Interviewer: The target is Plasmid pRiA4b Orf3-like domain-containing protein: MAKIFKITLTDWNGAVRGKPYRKIAIQENASLYDLAATALSVFEFDIDHSFGFYDNLKNWARSEEGYELFADMGEKMKFPGVKKAKAGKVFHTPKHKMLLLFDYGDEWRFIVQYLEDEDLSGTKLPSLLESKGKAPDQYGDFSDEDDESES

The starting minibinder is: MKKYKLDLDNPEVLKALKKMPGSPVAIKVLYELRDVNLDNLSKEEIVEKLVESMKKYGKMMGVKVGSEEEMKKDFREVLDLL

Designer: Every structure and outcome here is computed, and none is measured.

Interviewer: What comes of changing the binder's D to S at position 9, K to M at 56 and Y to D at 57?

Designer: The variant is a far poorer predicted binder, with no reliable placement. Binder D9 and K56 had formed salt bridges with target R62 and E75, while Y57 lay against target F70. Removing both charges and putting a carboxylate beside a hydrophobic ring could each contribute.

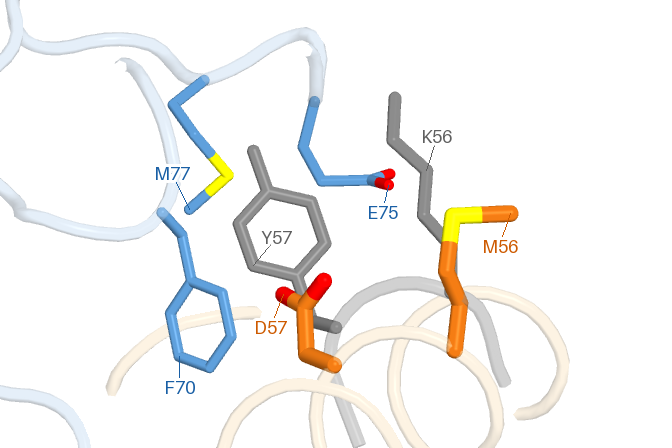
K to M at 56 and Y to D at 57 near target F70, E75 and M77, with old side chains gray, new ones orange and target residues blue. Each close-up shows one of several predicted models, with close polar atoms joined by dashes; the text follows the consensus of the predictions, so the two can differ.

Interviewer: And D to A at position 9, Y to Q at 57 and M to F at 61?

Designer: The modelled interface deteriorates sharply, leaving the pose uncertain. Alanine cannot pair with target R62, glutamine offers target F70 no ring, and rigid phenylalanine may not fit where methionine met target F70 and Y104.

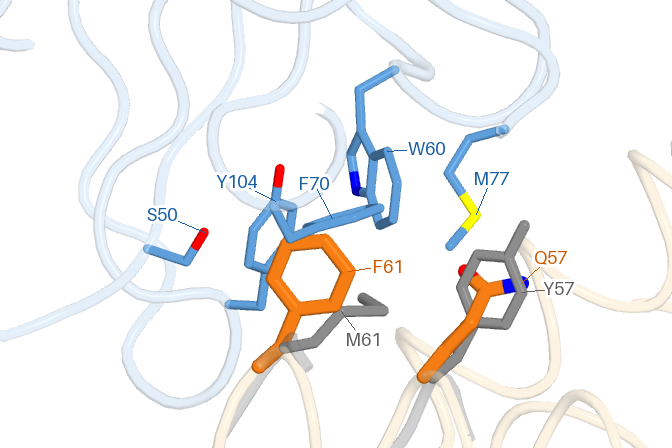
M to F at 61 and Y to Q at 57, overlaid on the earlier pose near target F70 and Y104.

Interviewer: What about P to R at position 24, K to F at 28 and L to Y at 33?

Designer: That is computed to be unfavorable. The binder shifts, with R24 reaching target D103 and D106, F28 meeting target F70, M77 and Y104, and position 33 still making no lasting contact. These gains apparently fail to repay losses such as binder K28's salt bridge to target E68.

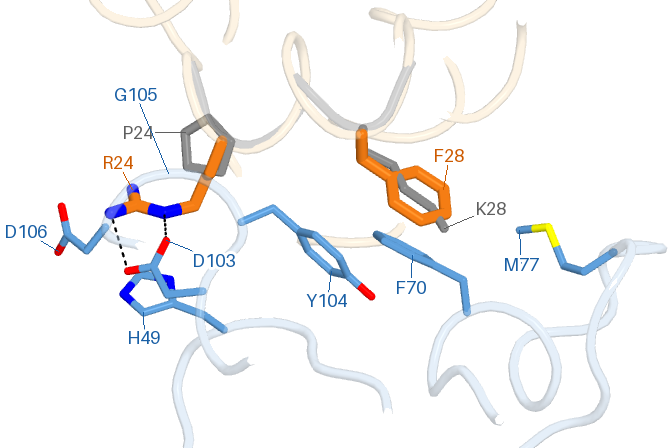
K to F at 28 and P to R at 24 near target F70, D103 and D106, with the old binder overlaid on the new pose.

Interviewer: Y to D at position 31, R to S at 34 and M to W at 61?

Designer: They are predicted to destabilize the complex greatly, and no dependable pose emerges. Serine removes a positive charge near target K78, but the ring against target A61 and R62 goes too, and tryptophan may crowd target F70 and Y104.

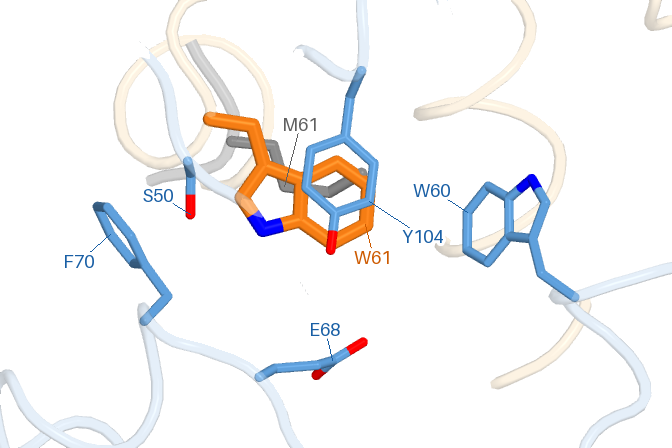
M to W at 61 near target W60, F70 and Y104.

Interviewer: How do K to R at position 59 and V to A at 63 fare?

Designer: This variant is a better predicted binder and becomes the template for further replacements. Position 59 has no lasting contact either way, and alanine still touches target Y104. Elsewhere, binder P24 and I27 gain packing against target W60, while binder K28 leaves it and Y31 leaves target A61 and R62. The replaced residues' own contacts don't explain the gain.

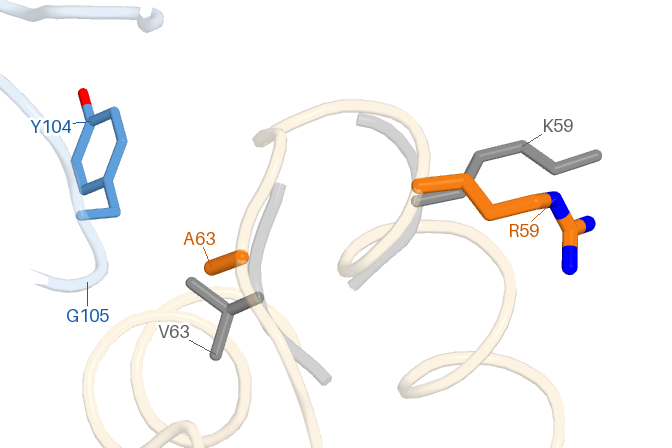
V to A at 63 and K to R at 59, with target Y104 and G105.

Interviewer: Then D to M at position 9, E to M at 32 and Y to V at 57?

Designer: The set is predicted to be strongly deleterious, with no clear docking. Binder E32 sat near the like charge of target E68, but also hydrogen-bonded to target K78's backbone. That bond and the salt bridge to target R62 are forfeited, and valine may be too short to reach target M77.

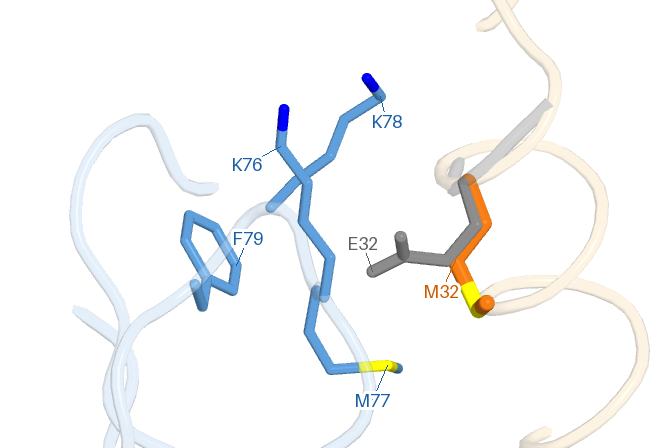
E to M at 32, overlaid on the earlier pose near target M77 and K78.

Interviewer: What of Y to W at position 31, M to L at 60 and A to V at 63?

Designer: The modelled interface improves, making this the template. The pose shifts: where Y31 rested on target K78 and F79, W31 lies against target R62 and hydrogen-bonds to the backbone of R62 and S63. Binder L60 keeps target F70 and M77, V63 keeps target Y104, and Y57 regains target F70. The indole may anchor this arrangement, though no replacement is tested alone.

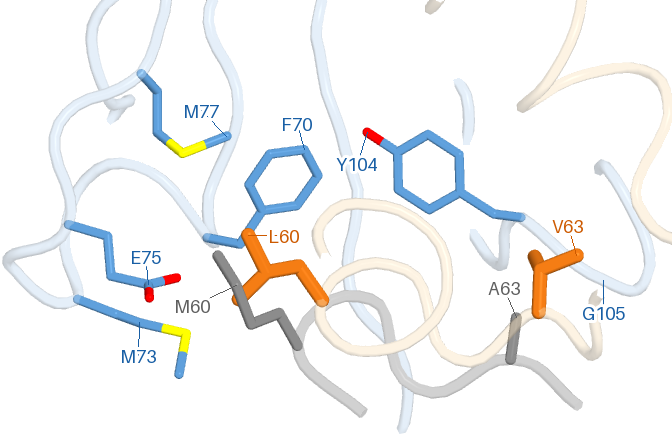
M to L at 60 and A to V at 63 near target F70, M77 and Y104.

Interviewer: E to S at position 32 with R to I at 34?

Designer: That pair is computed to be highly unfavorable, and the binder finds no convincing position. Serine probably cannot reach target K78 as E32 did, and isoleucine cannot reproduce R34's salt bridge with target E64.

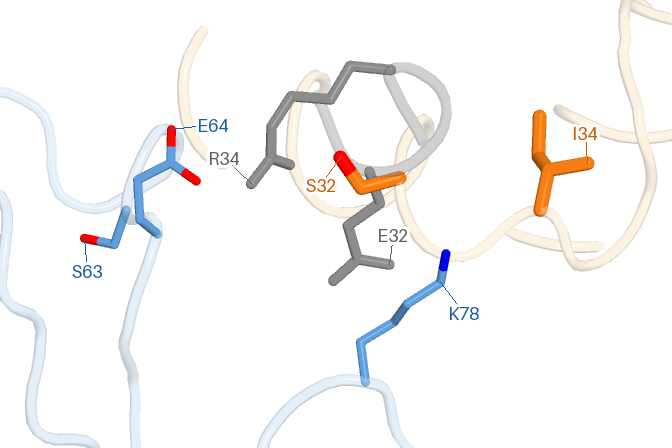
E to S at 32 and R to I at 34, overlaid on the earlier pose near target E64 and K78.

Interviewer: And K to Y at position 28, W to Y at 31 and R to D at 59?

Designer: The result is a poorer predicted binder. Binder Y28 and Y31 hydrogen-bond to target E68 and E64, but the salt bridges to target E68 and E75 disappear, along with tryptophan's backbone bonds. Positive side chains may suit these acidic partners better.

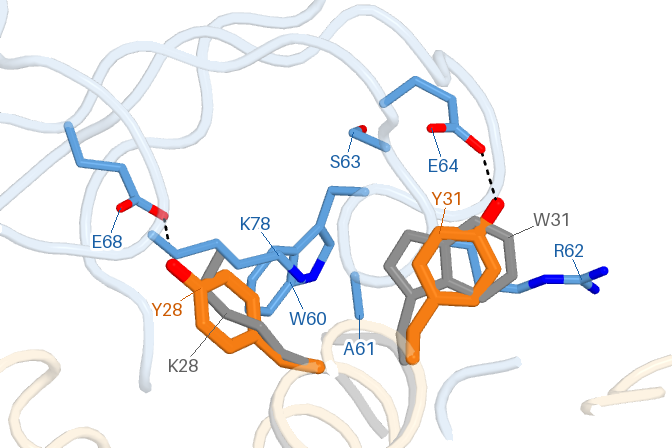
K to Y at 28 and W to Y at 31 near target R62, E64 and E68.

Interviewer: Suppose K to F at position 28, Y to W at 57 and V to L at 63?

Designer: The modelled interface deteriorates badly, with no trustworthy pose. Phenylalanine cannot form lysine's salt bridge to target E68, and the larger residues at 57 and 63 may overfill their places against target F70, M77 and Y104.

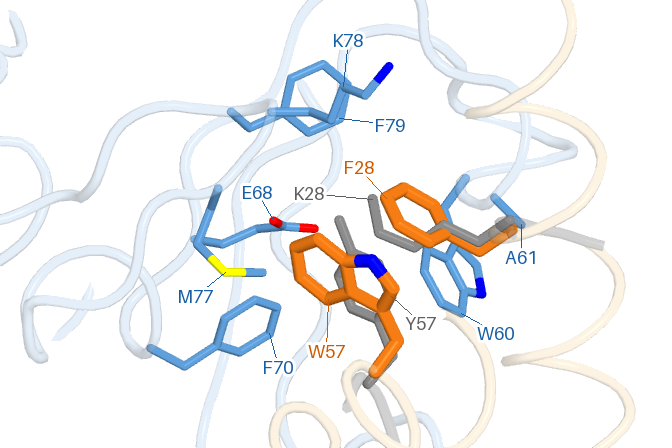
K to F at 28 and Y to W at 57, overlaid on the earlier pose near target E68, F70 and M77.

Interviewer: What about L to K at position 8, K to E at 18 and P to S at 24?

Designer: They are predicted to stabilize the complex, and this becomes the template. Binder K8 only grazes target R62, which L8 held through packing and a backbone hydrogen bond. Position 18 still lacks a lasting contact, and S24 meets target W60 as proline did. These contacts leave the improvement unexplained.

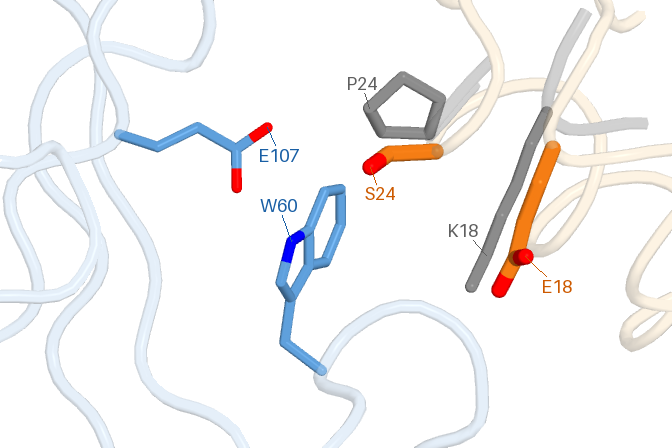
P to S at 24 and K to E at 18, with target W60 and E107.

Interviewer: K to R at position 56 and V to A at 63?

Designer: The combination is predicted to be deleterious. Arginine keeps lysine's contacts and adds a salt bridge to target E75, but alanine loses touch with target Y104. Alanine kept that contact in the earlier, favorable variant, so the contact may matter more than the residue's identity.

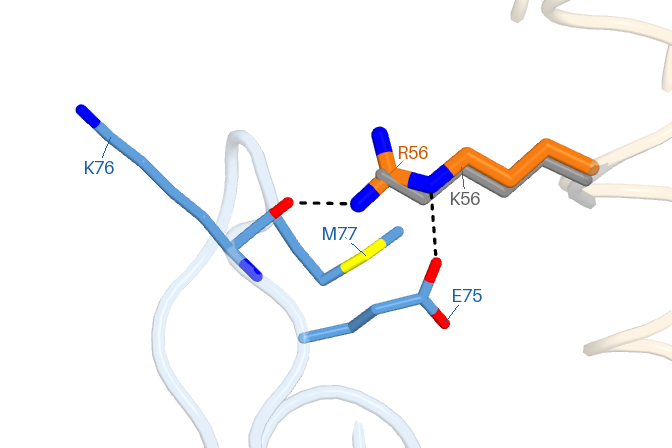
K to R at 56 near target E75, K76 and M77.

Interviewer: How about I to Y at position 27, K to Y at 28 and Y to D at 57?

Designer: This is a much poorer predicted binder whose placement is unresolved. Tyrosine may be too bulky where I27 met target A61 and R62. The charge paired with target E68 also goes, and aspartate is a poor match for hydrophobic target F70 and M77.

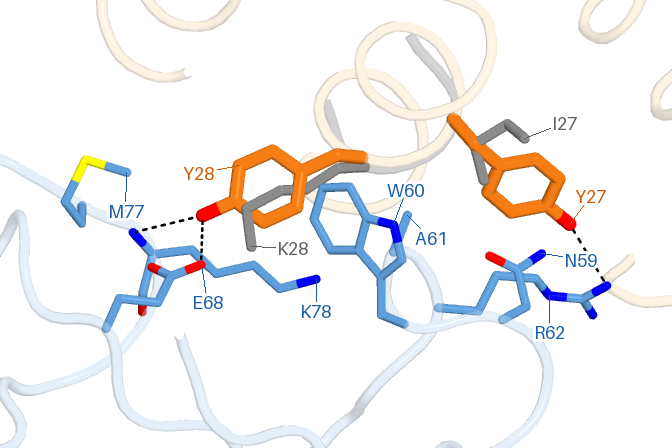
K to Y at 28 and I to Y at 27 near target A61, R62 and E68.

Interviewer: And S to D at position 24, R to L at 59 and L to F at 60?

Designer: Together they are computed to be very unfavorable, yielding no reliable pose. Aspartate brings charge to a packing site on target W60, leucine gives up the salt bridge to target E75, and phenylalanine may crowd target F70 and M77.

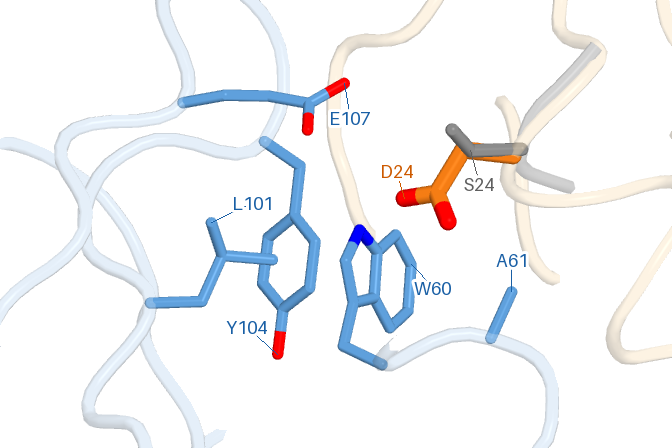
S to D at 24, overlaid on the earlier pose near target W60 and E107.

Interviewer: W to K at position 31 with M to Y at 61?

Designer: That is predicted to destabilize the complex severely, leaving its geometry uncertain. Lysine puts a positive charge where the indole lay against target R62, and tyrosine may not adapt to target W60, F70 and Y104 as flexible methionine does.

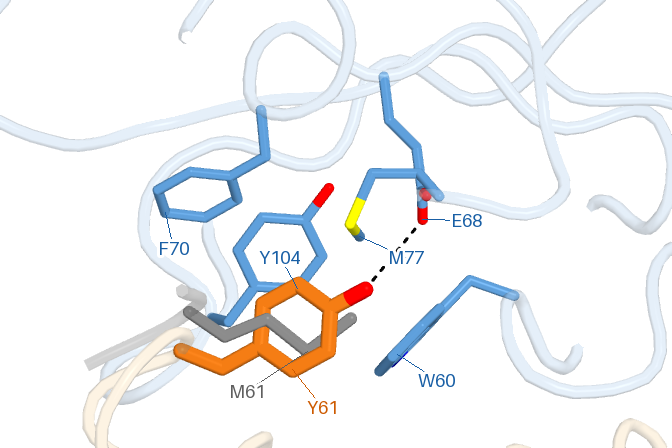
M to Y at 61 near target W60, F70 and Y104.

Interviewer: What of K to F at position 28, R to L at 59 and M to A at 61?

Designer: The modelled interface deteriorates greatly, with no settled docking. Salt bridges to target E68 and E75 become impossible, and alanine probably leaves a gap among target W60, F70 and Y104.

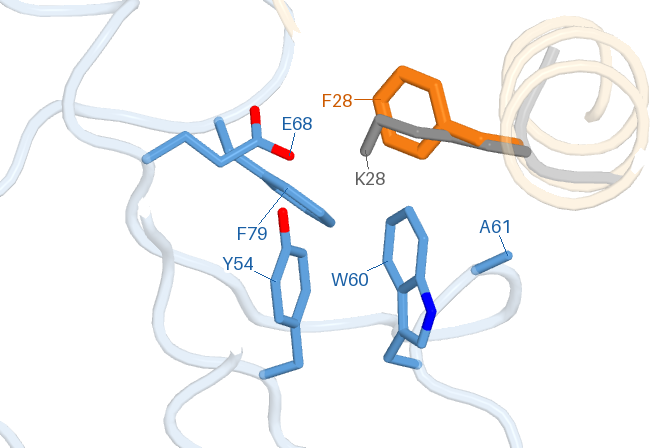
K to F at 28, overlaid on the earlier pose near target W60, A61 and E68.

Interviewer: Which design comes out best?

Designer: The template carrying K8, E18, S24, W31, R59 and L60, a far better predicted binder than the start, with a confidently modelled interface: MKKYKLDKDNPEVLKALEKMPGSSVAIKVLWELRDVNLDNLSKEEIVEKLVESMKKYGRLMGVKVGSEEEMKKDFREVLDLL

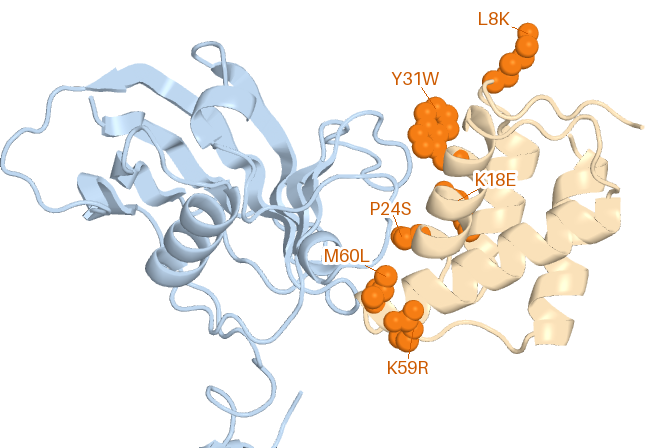
The final complex, with the target pale blue, the binder pale orange and side chains differing from the start as orange spheres.

Interviewer: What does this target want from a binder?

Designer: The predictions favor fitted hydrophobic packing from the third helix and adjoining loop: aromatic Y57 and aliphatic L60 against target F70 and M77, flexible M61 among target W60, F70 and Y104, and V63 against target Y104. On the second helix, they favor small S24 at target W60, I27 at target A61 and R62, and W31 bonding to the target's backbone at R62 and S63.

Around these, binder D9, K28 and R59 supply opposite charges to target R62, E68 and E75, while the long side chains of binder E32 and K56 lie against target K78 and M77.

The predictions disfavor variants that replace Y57 or M61, put an aromatic ring at 28 or a charge at 31, or remove E32 and R34 together. Since replacements always come in groups, each single-position preference remains an inference.